Researcher: The target is a histidine triad nucleotide-binding protein, and the binder is an antibody Fv.

Target: MQNKHLFTIILIFQFLVGFAQSKEYQAKKERKIKQGSVFTKIIKKELPATILYEDKDVIAFLPIRLQSKVHVLIVPKKEIPTINDINEKDAMLLGKLFLVAKKIAKEKGVAETGYRLSMNINEDAGQSVFHLHMHLLGGEKLGPMVQINK

Starting design: VH: EVQLVQSGAEVKKPGASVKVSCKASGYTITNFWTHWVRQAPGQGLEWIGGIWIDEGKKKYRQKFQGRVTMTADTSTSTVYMELSSLRSEDTAVYYCARLSYVVTPGDEAVFFDVWGQGTLVTVSS VL: DVQVTQSPSSLSASVGDRVTITCRSSQSIEGNKDYWGLSWYLHKPGKAPQLLIYEVSIRASGVPDRFSGSGSGTDFTLTISSLQPEDFATYYCMQLGAKSTTFGQGTKVEIK

Modelled complex:
Amino acid sequence: MQNKHLFTIILIFQFLVGFAQSKEYQAKKERKIKQGSVFTKIIKKELPATILYEDKDVIAFLPIRLQSKVHVLIVPKKEIPTINDINEKDAMLLGKLFLVAKKIAKEKGVAETGYRLSMNINEDAGQSVFHLHMHLLGGEKLGPMVQINK
Amino acid sequence: EVQLVQSGAEVKKPGASVKVSCKASGYTITNFWTHWVRQAPGQGLEWIGGIWIDEGKKKYRQKFQGRVTMTADTSTSTVYMELSSLRSEDTAVYYCARLSYVVTPGDEAVFFDVWGQGTLVTVSS
Amino acid sequence: DVQVTQSPSSLSASVGDRVTITCRSSQSIEGNKDYWGLSWYLHKPGKAPQLLIYEVSIRASGVPDRFSGSGSGTDFTLTISSLQPEDFATYYCMQLGAKSTTFGQGTKVEIK
């Protein structure tokens, strides 16, 4: 009959061989969180940005380099590094990001033509700013969601 | 397309003032810090200060406090640096530079991305 | 204010040599909320400074692969893996901060 200890060891080993971030990326992430981000400097009015929306909880602004004809960053003012760091108290704040996105998409004329909302979390997604933010992209054909194998 | 073009060389006597201009094209100057850096003959680069006119913010290196004034004219897209009570050691090439930032996949950083060509200011009796 | 010290102040090297320039800051970048960036600039006589490396290790657009930056804390290095004739220049590290910005004294690289 089947060996339960062997199956248990295999299952535990499979969980232990999960994906991991590189040590270089982890060190950079930890440094960036402690130092504060470019977004924190914009929220604090230490760096300029073209602001499209702002209230007590949320700010939206243009990046310096657009990735599409319409490109807006929608950012909670609360310093949350990644989606992995939210808790249940953040649910209303996260919902508000989508309501701001809806408003901006209408104002930018992409509500009917289409837009993409995107968040990048950690190394495989290319996260470089460890302050949670949502990209609104549109105004042209955006291409595939991902392109694996370069 | 993004450029900073500075005013021409100046010759001044000790005790005078000089006002160097830095005209921007290809961007809106109220959306960026503009900084000033100088290099005296045989010396390294020395930071002077910066201005962000839209928020009314300025920062000056301590040694220039009281002698330097930075202003801007948004209608001409021009930033100015005025240095008063000139001394012979103020002889230098003066550069303006735009402070910019990036947020791209894999990176976020702040740096000087565009520089003016430099303005030679000579202070001699 | 932050003090930034480069070493050496000058060096002579041949085409193809590996060149290393060090930069030491009086204030660590680790956990420093007044820290905005550490970058390296190239400056040739009669020209404006040019950005080479930003945020310690990232090459600016158009900068050849032979240039690299590294470091952490207070100690940083610019390396030119194989010196070319066009690389004679003065190199500056710079620590950008919330209140002030500081350049190192510069390192003049002369080609033999």

How does it sit?

Modeller: The structures, and each verdict on binding, are computed rather than measured. Numbering runs sequentially along each chain.

Heavy-chain Trp33, Trp52 and Lys57 meet the target loop spanning Lys45 to Pro48. In the third heavy-chain loop, Tyr101 rests against target Val38, Ile42 and Ile64, the Thr104 backbone hydrogen-bonds to target Ser128, and Glu108 lies among target Lys32, Ser37, Val38 and Val129. Light-chain Trp36 covers target Lys41, Glu46 and Leu47, while light-chain Glu55 forms salt bridges with target Arg31 and Lys32.

Researcher: What is the impact of changing heavy-chain tryptophan 52 to isoleucine?

Modeller: Predicted binding strength is essentially unaffected. Tryptophan spans target Lys45 through Pro48, whereas isoleucine reaches only Pro48, suggesting that the broad ring is dispensable. The starting design remains the incumbent, our best so far.

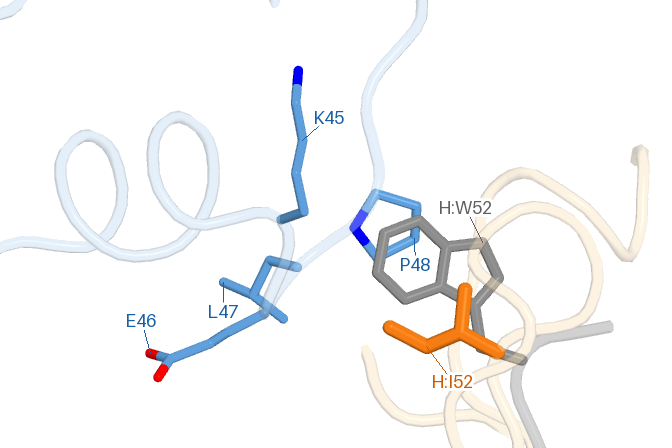
Heavy-chain tryptophan 52 (old side chain, gray) to isoleucine (new, orange), with target Lys45 through Pro48 (blue). These views use one predicted model apiece and draw its polar contacts as dashes; a bond that most other predictions lack is treated as absent in the text.

Researcher: Is heavy-chain threonine 104 to glutamate an improvement?

Modeller: Yes, a large predicted improvement. Threonine offers just a backbone hydrogen bond to target Ser128. Glutamate hydrogen-bonds to target Asn120, His133 and His135 and the backbone of Ser128 and Val129, and nestles against Gln127. Its longer reach apparently puts a carboxylate into a pocket rich in hydrogen-bond donors. This becomes the incumbent.

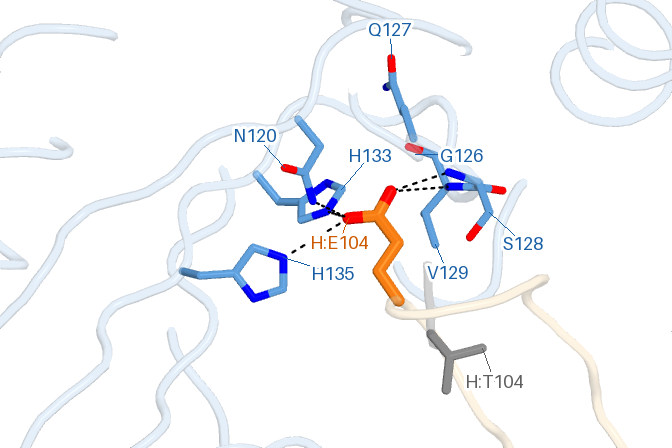
Heavy-chain threonine 104 to glutamate, with target Asn120, Ser128, His133 and His135.

Researcher: With heavy-chain glutamate 108 to aspartate, plus light-chain isoleucine 29 to leucine and glutamate 55 to serine, is binding tightened or loosened?

Modeller: Loosened, by the look of the prediction. Heavy-chain Asp108 keeps a salt bridge to target Lys32 but loses Ser37. Light-chain Leu29 drops the backbone hydrogen bond to target Gln35, and light-chain Ser55 gives up the salt bridges. Lost charge pairing may contribute, but this round cannot separate the causes. The incumbent stays.

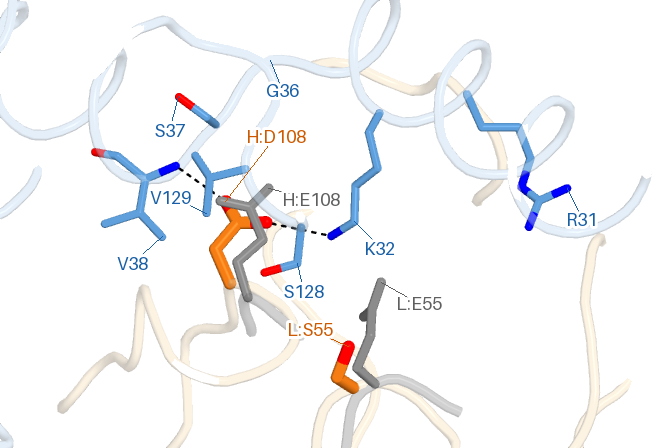
Heavy-chain glutamate 108 to aspartate and light-chain glutamate 55 to serine, with target Arg31, Lys32 and Val38.

Researcher: What is heavy-chain glutamate 108 to tyrosine likely to do, alongside light-chain glycine 31 to alanine and glutamate 55 to tyrosine?

Modeller: Greatly diminish predicted binding. Both glutamates pair with target Lys32 in the incumbent, while the glycine only grazes target Lys34 and Gln35. The variant cannot be placed reliably, so its contacts are unknown. Bulky neutral rings may suit this basic patch poorly.

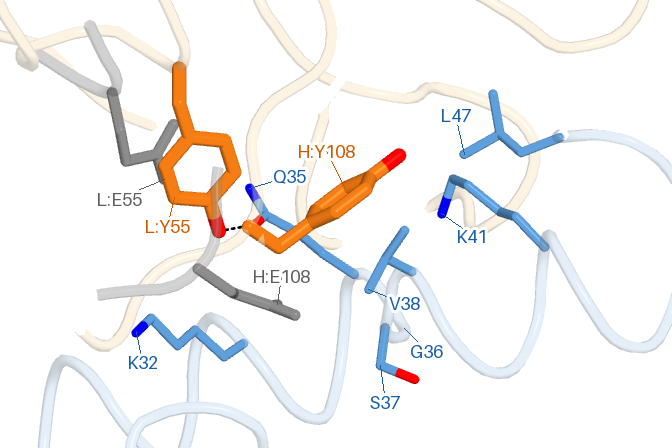
Heavy-chain glutamate 108 and light-chain glutamate 55, each to tyrosine, with target Lys32, Gln35 and Val38.

Researcher: What is the effect of heavy-chain glutamate 55 to aspartate, with light-chain tyrosine 35 to phenylalanine and tryptophan 36 to tyrosine?

Modeller: Computed binding strength decreases sharply. Heavy-chain Asp55 loses a faint contact with target Lys45, and light-chain Phe35 stays on target Gln35. Light-chain Tyr36 keeps target Lys41 and Leu47 and hydrogen-bonds to Glu46. Heavy-chain Trp33 comes off target Leu47, but such modest shifts hardly explain the size of the drop.

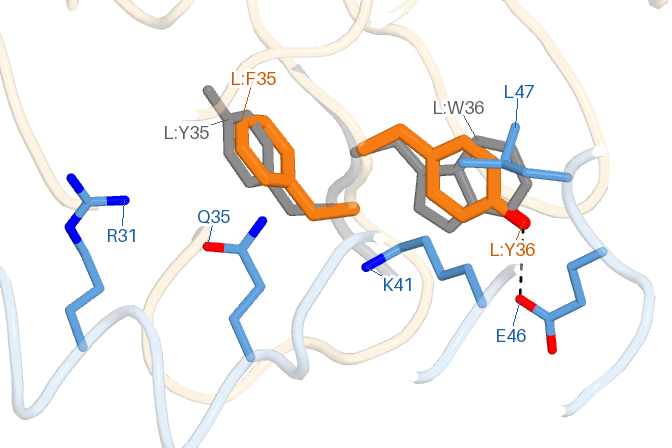
Light-chain tryptophan 36 to tyrosine and tyrosine 35 to phenylalanine, with target Gln35, Lys41, Glu46 and Leu47.

Researcher: Does combining heavy-chain tyrosine 101 to arginine, proline 105 to threonine and glycine 106 to isoleucine improve binding?

Modeller: No, a large regression is predicted. Heavy-chain Arg101 hydrogen-bonds to the backbone of target Pro48, but loses Leu47 and brings charge beside nonpolar Val38, Ile42 and Ile64, which is plausibly costly. Heavy-chain Thr105 leaves target Gln67, while heavy-chain Ile106 retains the backbone bond to target Ser128. Heavy-chain Glu104 also loses target Asn120 and Gln127, so the blame may be shared.

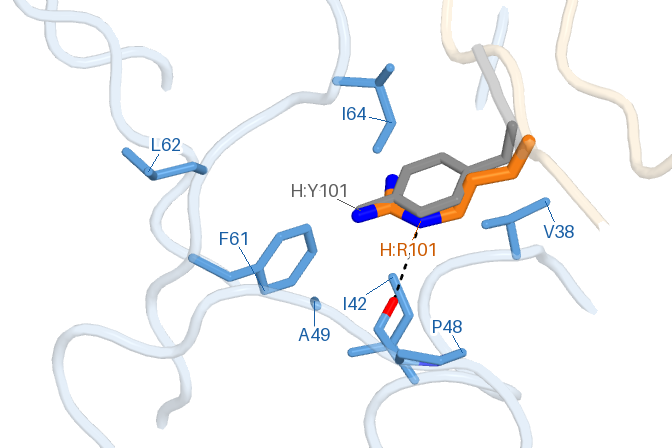
Heavy-chain tyrosine 101 to arginine, with target Val38, Ile42, Pro48 and Ile64.

Researcher: Does heavy-chain proline 105 to tyrosine tighten or loosen binding?

Modeller: It loosens it, as modelled. Tyrosine keeps proline's contact with target Gln67 and adds a hydrogen bond there, yet neighbouring heavy-chain Glu104 loses target Asn120 and Gln127. Both proline replacements show that loss, so its rigid ring may help position the glutamate.

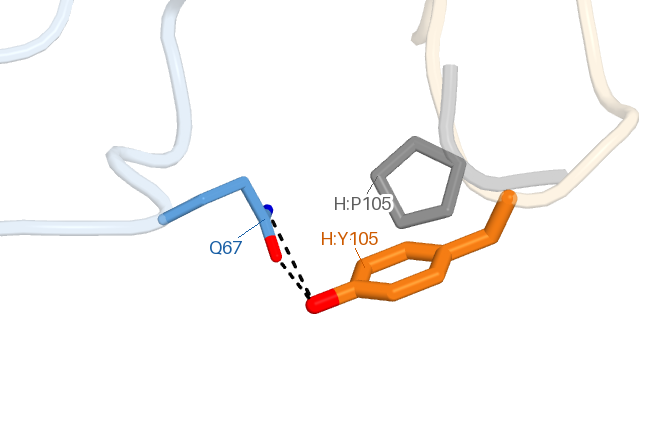
Heavy-chain proline 105 to tyrosine, with target Gln67.

Researcher: What should we expect from heavy-chain tyrosine 101 to lysine and valine 102 to threonine, plus light-chain isoleucine 29 to arginine?

Modeller: Much weaker predicted binding. Heavy-chain Lys101 keeps tyrosine's nonpolar neighbours but places a charge among them. Heavy-chain Thr102 largely loses valine's contact with target Arg65. Light-chain Arg29 trades the backbone bond to target Gln35 for a spot beside positively charged Arg31. Either misplaced charge could hurt, though neither is tested alone.

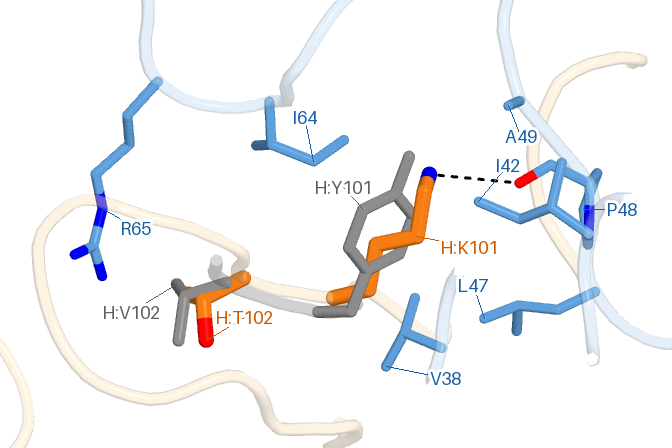
Heavy-chain tyrosine 101 to lysine and valine 102 to threonine, with target Val38, Ile42, Ile64 and Arg65.

Researcher: How does light-chain lysine 33 to arginine affect binding strength?

Modeller: It is predicted to stay about level. Lysine merely brushes target Lys34 and Gln35, whereas arginine bonds to the backbone of target Ile33 and Lys34 and pairs with Glu79. Light-chain Glu55 loses its bridge to target Arg31, perhaps offsetting those gains. The incumbent is unchanged.

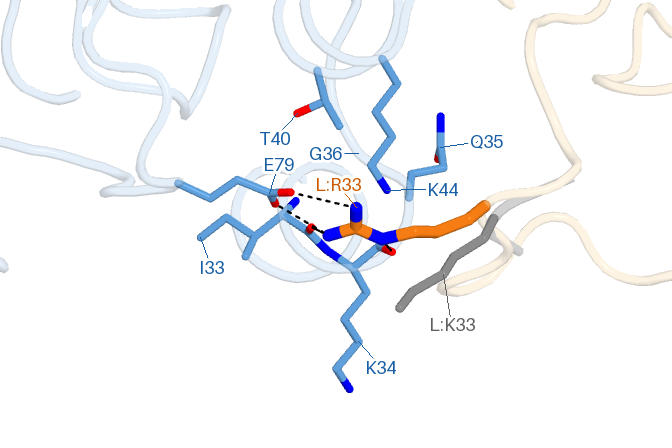
Light-chain lysine 33 to arginine, with target Ile33, Lys34, Gln35 and Glu79.

Researcher: Is there an improvement with heavy-chain phenylalanine 32 to leucine and valine 102 to tryptophan, plus light-chain tryptophan 36 to histidine?

Modeller: No, modelled binding is far worse. Heavy-chain residue 32 shifts from target Ile64 to Pro48, and heavy-chain Trp102 stays against target Arg65. Light-chain His36 holds target Lys41 but loses Glu46 and Leu47. Reduced nonpolar coverage is a possible cause, with no single substitution clearly responsible.

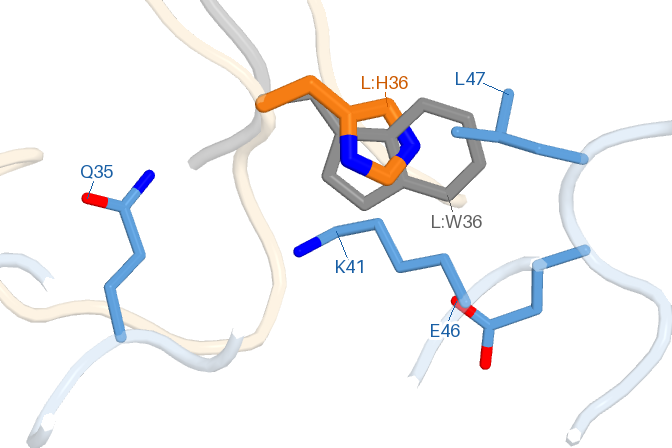
Light-chain tryptophan 36 to histidine, with target Lys41, Glu46 and Leu47.

Researcher: With light-chain glutamate 30 to aspartate, is binding tighter or looser?

Modeller: Seemingly neither, in the prediction. Glutamate scarcely reaches target Arg31, while aspartate forms a salt bridge with it. The pairing may only repay the cost of shedding water. It is not carried forward.

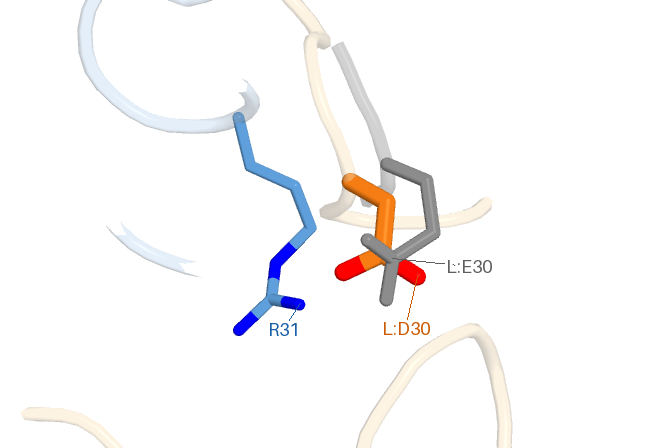
Light-chain glutamate 30 to aspartate, with target Arg31.

Researcher: What's heavy-chain asparagine 31 to arginine likely to do?

Modeller: Likely nothing to predicted binding. Arginine still leans on target Thr50 but lacks asparagine's hydrogen bond, which therefore seems to matter little. The incumbent holds.

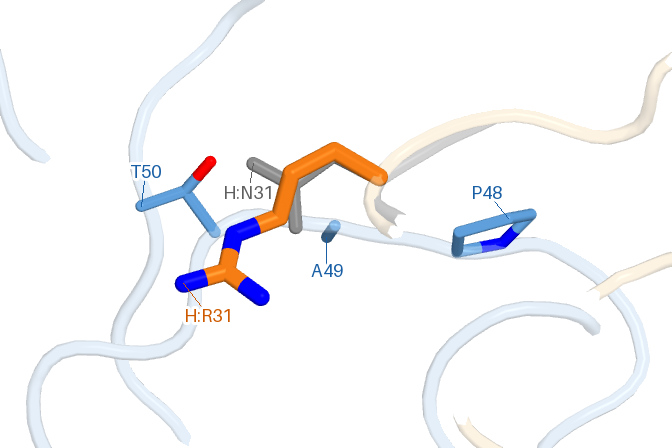
Heavy-chain asparagine 31 to arginine, with target Pro48, Ala49 and Thr50.

Researcher: What impact does heavy-chain glutamate 55 to arginine have?

Modeller: Computed binding strength is about the same, so the incumbent stands. Glutamate hardly meets target Lys45, while arginine lies against it despite their like charges. Added contact and repulsion may cancel.

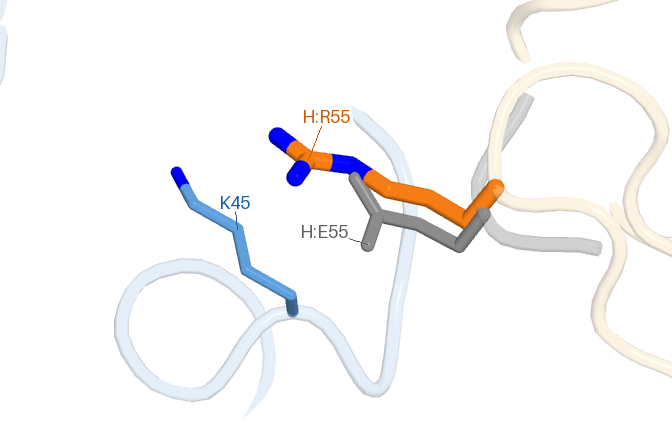
Heavy-chain glutamate 55 to arginine, with target Lys45.

Researcher: Do heavy-chain phenylalanine 32 to histidine, glutamate 104 to lysine and glutamate 108 to threonine make a better binder?

Modeller: No, they bring a large predicted regression. Heavy-chain Lys104 forfeits the pocket's hydrogen bonds and sits near positively charged target Arg65. Heavy-chain Thr108 retains only target Val38, and heavy-chain His32 loses target Ile64. This fits a preference for acids on the long loop, although the substitutions act together.

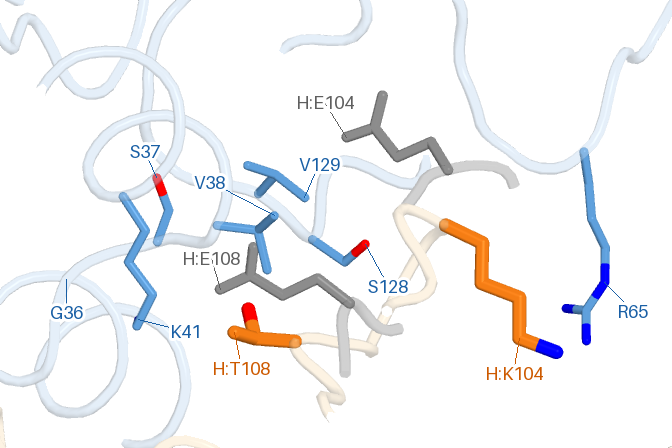
Heavy-chain glutamate 104 to lysine and glutamate 108 to threonine, with target Val38, Arg65 and Ser128.

Researcher: Is binding tightened or loosened by light-chain glutamate 55 to tryptophan?

Modeller: Greatly loosened, according to the prediction. Tryptophan touches target Lys32 but cannot replace the salt bridges to it and Arg31. Heavy-chain Glu104 also loses target Asn120. This lone substitution suggests that the basic patch favors an acid, consistent with the rounds that put serine or tyrosine here.

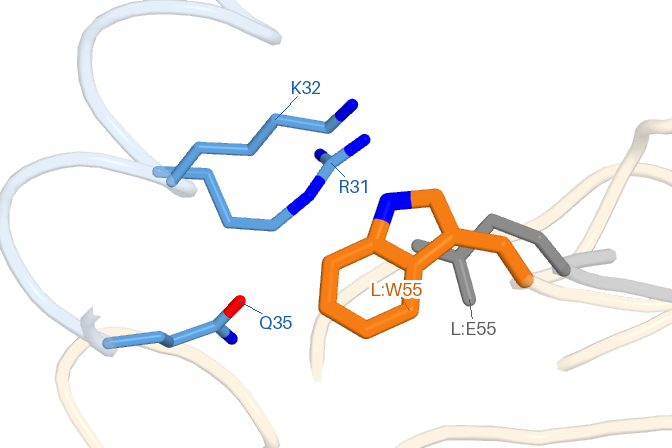
Light-chain glutamate 55 to tryptophan, with target Arg31, Lys32 and Gln35.

Researcher: What is heavy-chain glycine 106 to tyrosine likely to do, together with light-chain lysine 33 to arginine and valine 56 to isoleucine?

Modeller: Enhance predicted binding, making this the incumbent. Heavy-chain Tyr106 exchanges glycine's backbone bond to target Ser128 for contact with Arg65 and Gln67, hydrogen-bonding to the latter. Light-chain Arg33 again pairs with target Glu79, though close to positive Lys44. Light-chain Ile56 skims target Arg31, where valine has no lasting contact. Since the arginine alone changes little, tyrosine is a plausible contributor, but its effect is not isolated.

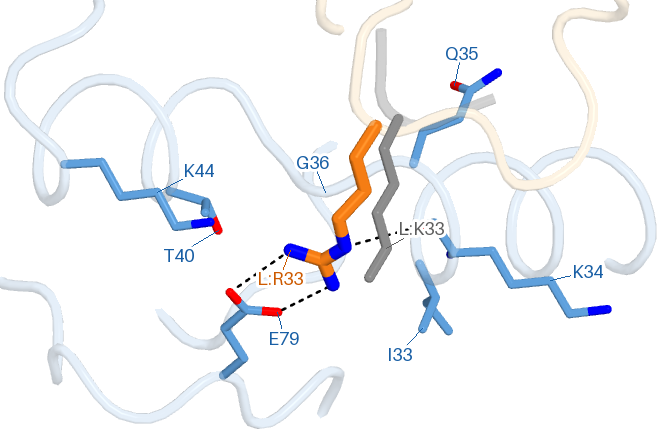
Light-chain lysine 33 to arginine, with target Lys34, Gln35, Lys44 and Glu79.

Researcher: Which design is best overall?

Modeller: That incumbent, predicted to bind far better than the start. It carries heavy-chain Glu104 and Tyr106, with light-chain Arg33 and Ile56.

Final design: VH: EVQLVQSGAEVKKPGASVKVSCKASGYTITNFWTHWVRQAPGQGLEWIGGIWIDEGKKKYRQKFQGRVTMTADTSTSTVYMELSSLRSEDTAVYYCARLSYVVEPYDEAVFFDVWGQGTLVTVSS VL: DVQVTQSPSSLSASVGDRVTITCRSSQSIEGNRDYWGLSWYLHKPGKAPQLLIYEISIRASGVPDRFSGSGSGTDFTLTISSLQPEDFATYYCMQLGAKSTTFGQGTKVEIK

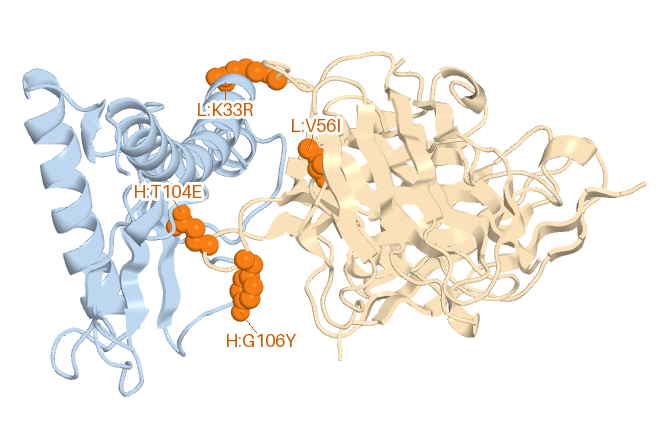
The whole final complex, with the target pale blue, the binder pale orange and side chains that differ from the start as orange spheres.

Researcher: What does this target want from a binder?

Modeller: Most clearly, the predictions favor glutamate at heavy-chain 104, reaching target Asn120, His133 and His135, and at light-chain 55, facing target Arg31 and Lys32. They also favor proline at heavy-chain 105, perhaps to hold the loop's shape.

On the less direct evidence of combined substitutions, they favor heavy-chain Glu108 beside target Lys32, aromatic heavy-chain Tyr101 on the nonpolar patch, broad light-chain Trp36 against target Lys41 and Glu46, and heavy-chain Tyr106 by target Arg65 and Gln67.

They discourage stripping away those acids, putting positive charge at heavy-chain 101 or 104, and disturbing the pocket glutamate to gain a nearby hydrogen bond. Heavy-chain 31 and 52 tolerate the replacements tried, and extra salt bridges from light-chain 30 or 33 bring no clear predicted gain on their own.